# Fitting a helical minibinder to a 4Fe-4S dicluster protein

A protein surface that mixes nonpolar side chains, charges and exposed backbone poses a chemical problem: a binder must cover the oily parts while compensating the polar groups for the water they lose. Here the surface belongs to a bacterial 4Fe-4S dicluster domain-containing protein, and the binder has 83 residues. Every structure and outcome below is a model's prediction, not a laboratory measurement.

Target sequence: MDTNHRKIFARADLCTGCRACEIACAVAHSQAGTLAGALFEDPPPRSRIRVEYAPGVKLPLNCRHCAEPDCLFACKAGAVSKDPQTGQVAVDLRQCVGCWMCVMVCPFGTVTADLDRGKANKCDLCAGRASGPACVEACPTKALEYR

Starting binder: SPDLRELARLLAELAEKVRKNEIDEREADARLDRIRAFLEKAGMSPILRRRVSKLLRYYFDDELEPDEKAVLLEVIRIKIRQQ

Predicted structure:
């Protein structure tokens, strides 16, 4: 177990399905960095977390930043890396060629295709954001926890 | 189907007990084995069976924390209930 490696954990029993996490994630990864500015972006910013709905289930899903990431091993362009100190699994979008192998191999379904930009769409833990993951900050019930 | 609904209920109960640390590993594994056997008999689509089987492999990986296992069980429950 890598005790230095923080992840975002979800509690389905606390999730109301409000999707505030999706909005916050999209804004945090937008060019503008604000809701007002992000609303006018073309193409629009994409959320990297998704609330899944099924009968009796509401669960926010984002990348699990796996210890042995299938997405890293599948990426032929070498665009996916795992930071050994933080545990962050990240996609270097400059190297990504849009082959979708990472999308197909993710067992959680949390890596998606950004068809507008031709690149993989994957949670990066908001590593450059001083206040931490935007989705955790935005969740009104604390169904998301960064630990 | 009523069988899949019952299976989703069993997974939710297991996920809650795992999250609360109210179940030991042996009991959790025994419940998962019964769930796996039930999944094999339930007429699940080949695609769904493959995805659930891969997720169950992660559950038996000792590198997962209890909270991660609970999230994994909820993902399995979603896949079942979306069918």
């Amino acid at each position: 177990m890598d005790t230095n490696h923080r992840k975002i954990f979800a509690r389905a029993d606390l999730c109301t399905g409000c999707r505030a996490c999706e909005i916050a994630c999209a804004v945090a990864h937008s060019q503008a960095g604000t809701l007002a500015g992000a609303l006018f972006e073309d193409p629009p910013p994409r959320s990297r977390i998704r609330v899944e709905y099924a009968p009796g289930v509401k669960l926010p899903l984002n990348c699990r930043h796996c210890a042995e990431p299938d997405c890293l091993f599948a990426c032929k362009a070498g665009a996916v890396s795992k930071d050994p100190q933080t545990g962050q699994v990240a996609v270097d979008l400059r190297q990504c060629v849009g082959c979708w192998m990472c999308v197909m191999v993710c067992p959680f379904g949390t890596v998606t295709a950004d068809l507008d930009r031709g690149k993989a769409n994957k949670c990066d833990l908001c590593a450059g954001r001083a206040s931490g993951p935007a989705c955790v900050e935005a969740c009104p019930t604390k169904a998301l926890e960064y630990r | 189907s009523p069988d899949l609904r019952e299976l989703a209920r069993l997974l939710a109960e297991l996920a809650e007990k795992v999250r609360k640390n109210e179940i030991d590993e042996r009991e959790a594994d025994a419940r998962l084995d019964r769930i796996r056997a039930f999944l094999e008999k339930a007429g699940m689509s080949p695609i769904l069976r493959r995805r659930v089987s891969k997720l169950l492999r992660y559950y038996f990986d000792d590198e997962l924390e209890p909270d991660e296992k609970a999230v994994l069980l909820e993902v399995i429950r979603i896949k079942i209930r979306q069918q």

Initially, binder helix 3 lies against the target loop containing Pro107 and Phe108, helix 4 crosses the target's strands, and helix 1 approaches target Asp13. Each mutant is made from, and compared with, the best design so far, called the template.

## 1. E65F

Binder Glu65 sits in a loop, with no lasting target contact. With phenylalanine there, the model rates binding less likely. It cannot place the mutant reliably, so contacts offer no explanation.

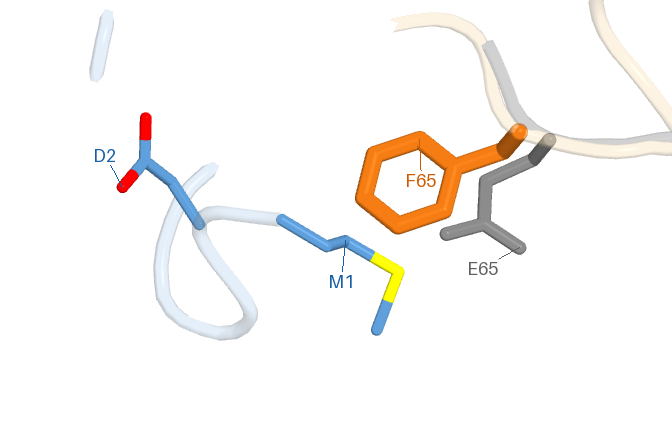
E65F is laid onto the template's pose near target Met1 and Asp2, with the old side chain gray, the new one orange and target residues blue. In every panel, a dashed line is a polar contact in that particular model; a bond that most other predictions lack is treated as absent in the text.

## 2. D33E

This replacement lengthens binder Asp33, a helix 2 residue outside the interface. The predicted likelihood of binding is about the same, and the template stays. Glutamate keeps the charge and likewise finds no steady partner.

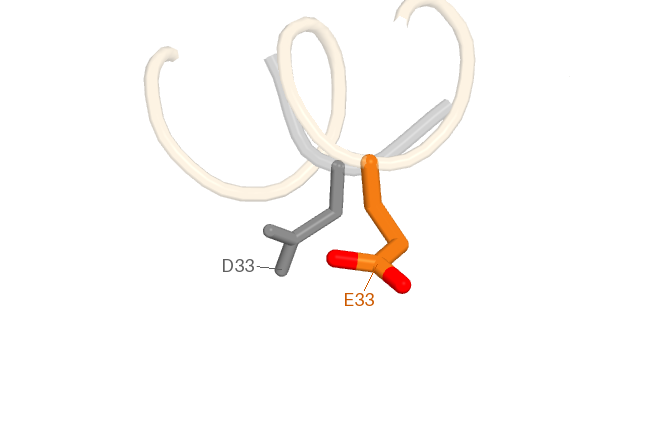
D33E is shown with no target residue near enough to draw.

## 3. R19K+E68K+R77Q

Binder Arg19 forms a salt bridge with target Asp13. On helix 4, Glu68 pairs with target Lys7 and touches Phe9, while binder Arg77 rests on target Val57. The mutant is less likely to bind, by the model, and its position is uncertain. Reversing a charge beside target Lys7 may hurt, but the replacements cannot be judged separately.

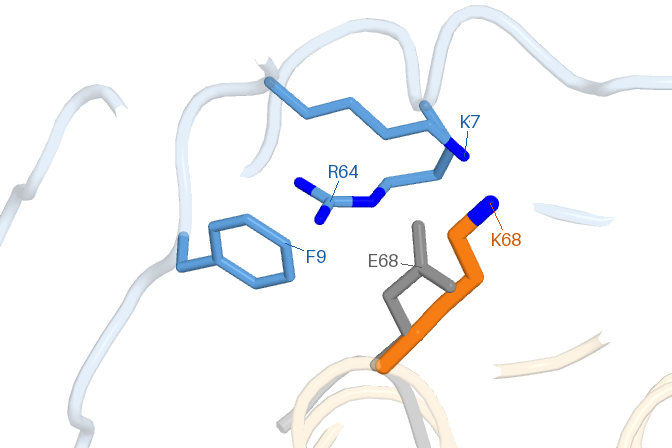
E68K is overlaid on the template's pose beside target Lys7, Phe9 and Arg64.

## 4. D67S+I78E+R81E

Along binder helix 4, Asp67 pairs with target Arg147, Ile78 covers target Glu52, Val57 and Leu59, and Arg81 hydrogen-bonds to the backbone of target Pro55. Binding becomes less likely in the model. No dependable arrangement emerges; a lost salt bridge and a new acid near target Glu52 are both plausible costs.

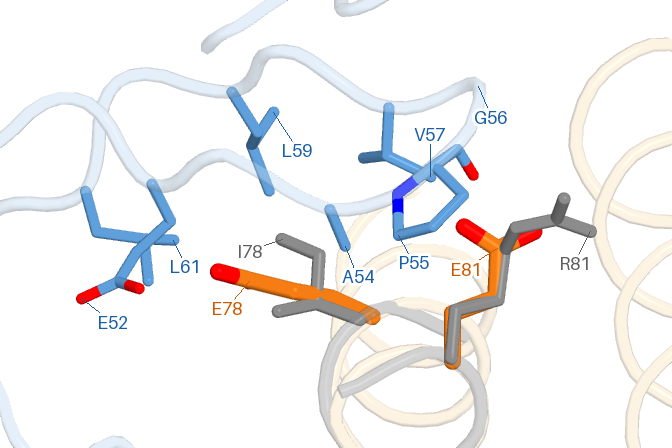
I78E and R81E are overlaid on the template's pose near target Glu52, Pro55, Val57 and Leu59.

## 5. L72F+I78S+R81K

Binder Leu72, which touches target Phe108, grows larger, while Ile78 over the target strands and Arg81 beside target Pro55 shrink. The model judges this combination less likely to bind and leaves its placement unresolved. Crowding or lost nonpolar contact could be responsible. The starting design remains the template.

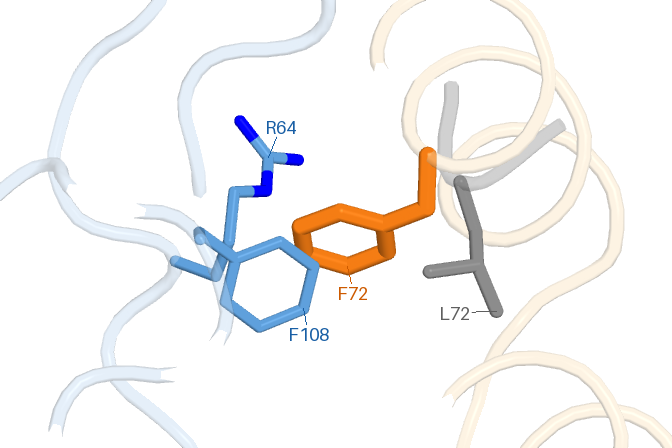
L72F is superimposed on the template's pose beside target Arg64 and Phe108.

## 6. K79Q

Lys79, on binder helix 4, has no consistent target partner. Glutamine makes binding far more likely, by the model, and this mutant becomes the template.

Gln79 hydrogen-bonds to the backbone of target Phe108, and binder Arg51 gains bonds to the backbone of target Val103 and Cys106. A neutral amide can donate and accept hydrogen bonds and costs less to bury than a charge, which may let the binder settle closer to this loop.

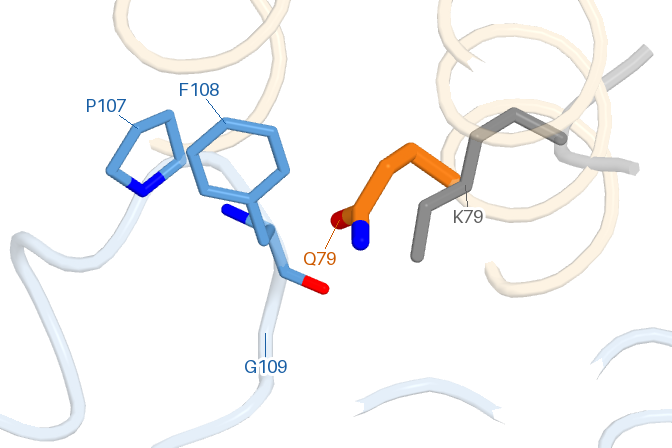
K79Q is shown beside target Pro107, Phe108 and Gly109.

## 7. L55A+E68D+E74A

Binder Leu55, on helix 3, lies against target Pro107 and Phe108. Binder Glu68 now touches target Phe9 and pairs with Arg147, and binder Glu74 meets target Val57. Shortening all three leaves the design far less likely to bind in the model. Its position is unresolved; lost packing and reach are reasonable suspects, though no single replacement can be blamed.

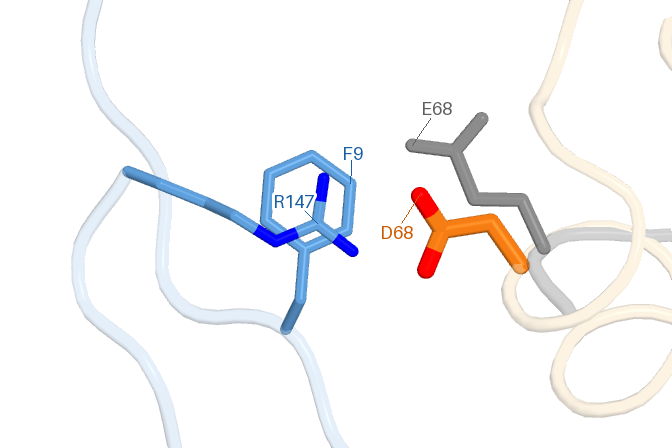
E68D is laid onto the template's pose near target Phe9 and Arg147.

## 8. L55M

Here binder Leu55 alone changes, at its contact with target Pro107 and Phe108. The predicted likelihood of binding falls sharply. Met55 keeps Phe108 but loses Pro107, and binder Arg51 loses its bonds to the target backbone. Branched leucine may fit the loop better than the more flexible methionine.

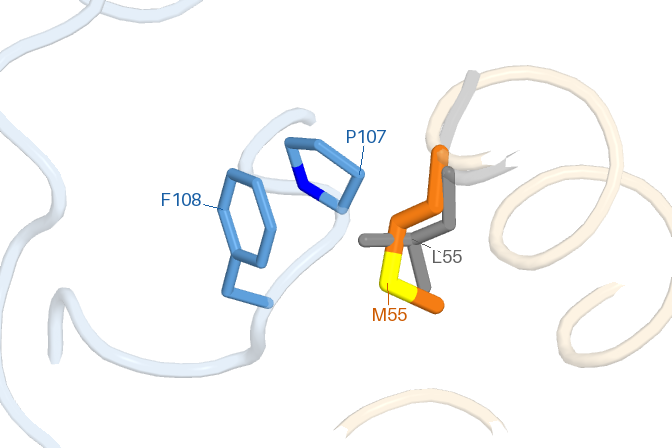
L55M is shown against target Pro107 and Phe108.

## 9. R19M

Arg19, on binder helix 1, rests against target Asp13. With methionine, the model finds binding far less likely and gives no trustworthy placement. The side chain stays long but becomes nonpolar, suggesting that positive charge near Asp13 matters even without a salt bridge in the template.

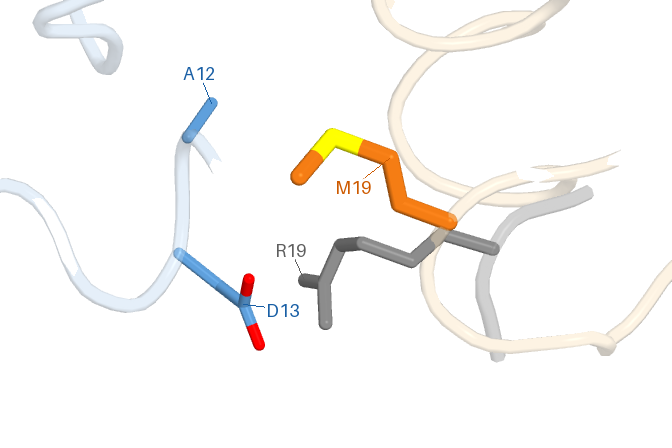
R19M is overlaid on the template's pose near target Ala12 and Asp13.

## 10. E68A

This replacement trims binder Glu68, which touches target Phe9 and forms a salt bridge with target Arg147. The mutant is far less likely to bind, by the model, and cannot be positioned reliably. Alanine presumably lacks both the reach and the charge for these partners.

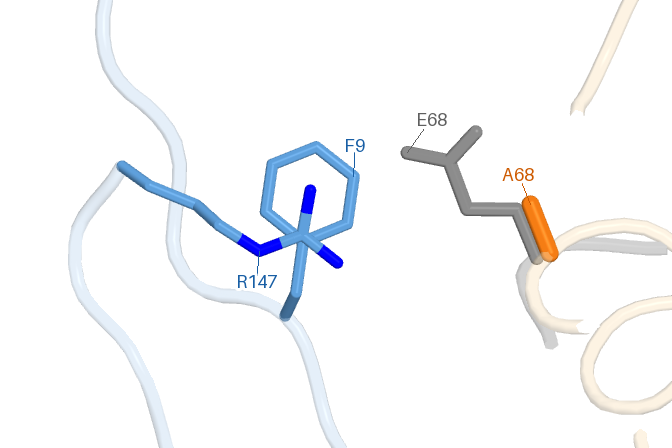
E68A is superimposed on the template's pose beside target Phe9 and Arg147.

## 11. R51K

Arg51, on binder helix 3, bonds to the backbone of target Val103 and Cys106 and touches Pro107. Lysine raises the modelled likelihood of binding and is carried into the template.

Lys51 keeps Pro107 and bonds instead to the backbone of target Met104. Binder Lys54 gains a bond to the backbone of target Glu68, and binder Asp67 pairs with target Arg11, although binder Glu68 and Leu72 lose some packing. The smaller charged tip may suit the loop's carbonyl groups better.

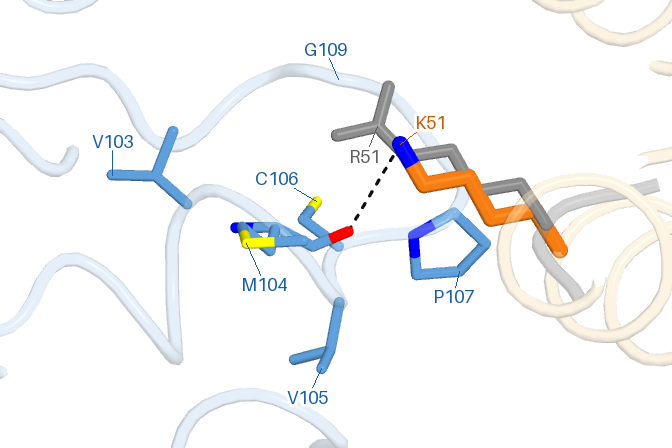
R51K is shown beside target Val103 through Pro107 and Gly109.

## 12. K54Q

Besides its bond to the target backbone, Lys54 on binder helix 3 forms a salt bridge with target Asp70 and touches Pro107. By the model, the glutamine mutant is less likely to bind. Gln54 retains Pro107 and hydrogen-bonds to Asp70, probably an incomplete substitute for the charge pair and backbone bond.

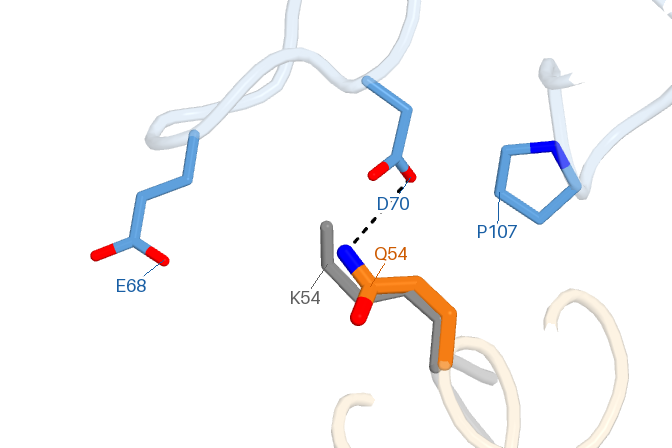
K54Q is shown with target Glu68, Asp70 and Pro107.

## 13. R19E

Binder Arg19, still against target Asp13, now has its charge reversed. Binding is predicted to be far less likely, with no clear arrangement of the partners. Repulsion may contribute, but because neutral methionine also fares badly, losing arginine is the simpler shared explanation.

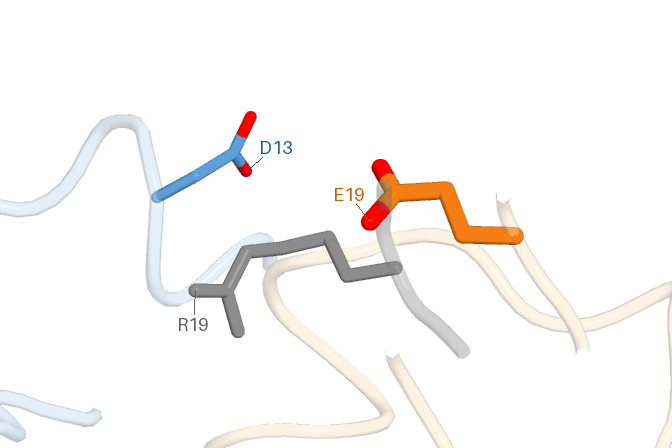
R19E is laid onto the template's pose beside target Asp13.

## 14. E16R+E65P+Q82R

Binder Glu16 on helix 1 and Glu65 in the loop have no steady partners in this template; Gln82, on helix 4, only grazes target Arg50 and Glu52. The model rates the mutant more likely to bind, and all three replacements enter the template.

Arg82 forms a salt bridge with target Glu52 and bonds to the backbone of target Gly109, despite the nearby positive charge of target Arg50. Binder Leu64 gains contact with target Met1, and binder Glu68 and Leu72 recover their packing. Arg16 and Pro65 make no steady contacts, but could act through overall charge or loop stiffness, so the credit belongs to the set.

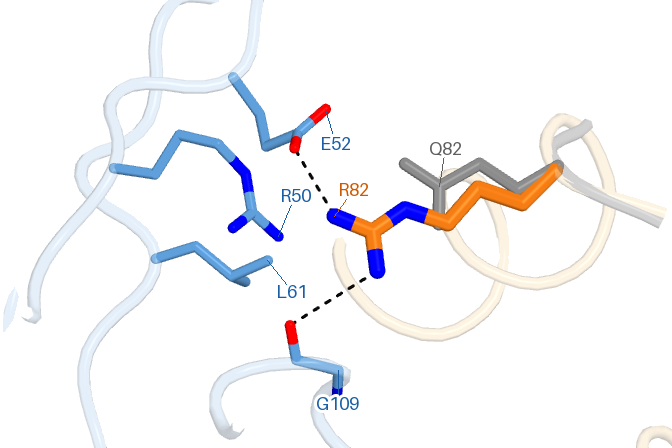
Q82R is shown among target Arg50, Glu52, Leu61 and Gly109.

## 15. L55M+L72T+E74L

Binder Leu55 touches target Pro107 and Phe108, binder Leu72 also meets Phe108, and binder Glu74 lies on target Val57. Together, the replacements make binding less likely in the model. Met55 and Leu74 keep those partners, whereas Thr72 leaves Phe108 and only brushes target Arg64. Thinner cover of the aromatic ring may contribute, as may lost packing on target Met1.

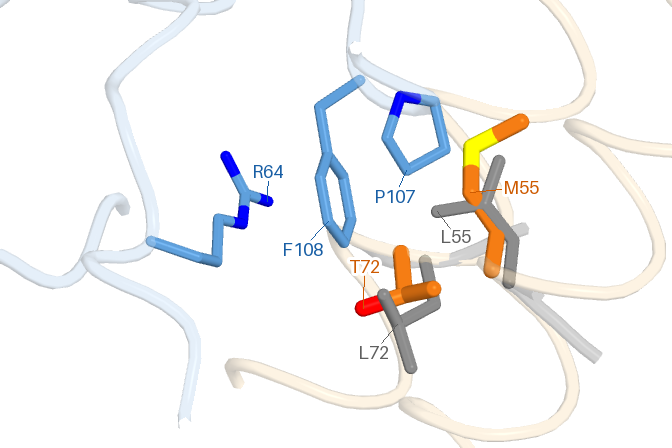
L55M and L72T are shown near target Arg64, Pro107 and Phe108.

## 16. L55M

Binder Leu55, on target Pro107 and Phe108, is replaced alone in the current template. This mutant is far less likely to bind, by the model. Met55 keeps both partners, but binder Leu64 leaves target Met1, Leu72 leaves target Phe108, and Arg82 loses its bond to target Gly109. As in mutant 8, contacts elsewhere suffer, suggesting that leucine's shape helps seat the whole binder.

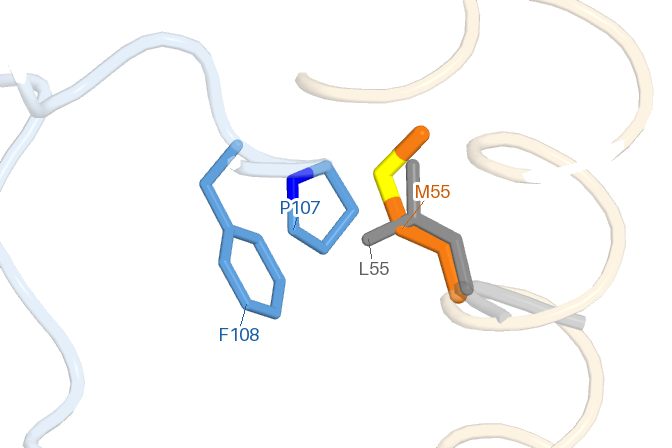
L55M is shown next to target Pro107 and Phe108.

## The resulting design

Mutant 14 is the best overall. It carries E16R+R51K+E65P+K79Q+Q82R and is, by the model, far more likely to bind than the starting design, with a confidently predicted interface.

Final binder: SPDLRELARLLAELARKVRKNEIDEREADARLDRIRAFLEKAGMSPILRRKVSKLLRYYFDDELPPDEKAVLLEVIRIQIRRQ

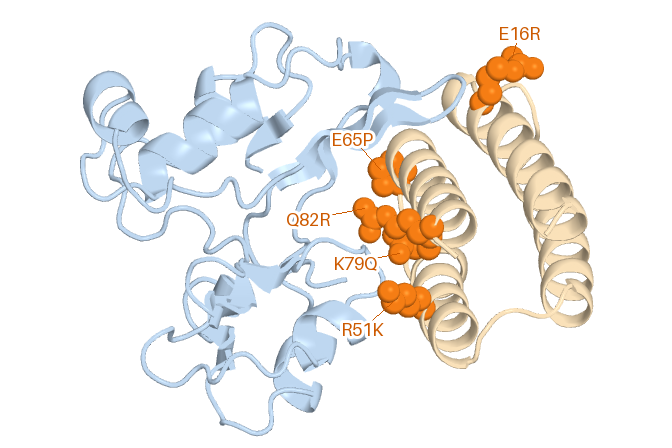
The final complex shows the target in pale blue and the binder in pale orange, with side chains changed from the start as orange spheres.

## What this target asks of a binder

The predictions favor nonpolar cover for target Pro107 and Phe108, supplied by binder Leu55, Leu72 and Val75, together with hydrogen bonds to that loop's backbone. For those bonds, glutamine suits binder position 79 and lysine suits position 51.

Around this center they favor complementary charges: binder Arg19 by target Asp13, binder Lys54 by target Asp70, and binder Glu68 by target Arg147. Binder Arg82 by target Glu52 fits the pattern, although it is never tested alone.

The replacements to avoid, by the model, are methionine at binder position 55, phenylalanine at 65, and those that remove the charge at 19, 54 or 68. Polar replacements for binder Leu72 and Ile78 also look unfavorable, but that evidence comes only from combined mutants.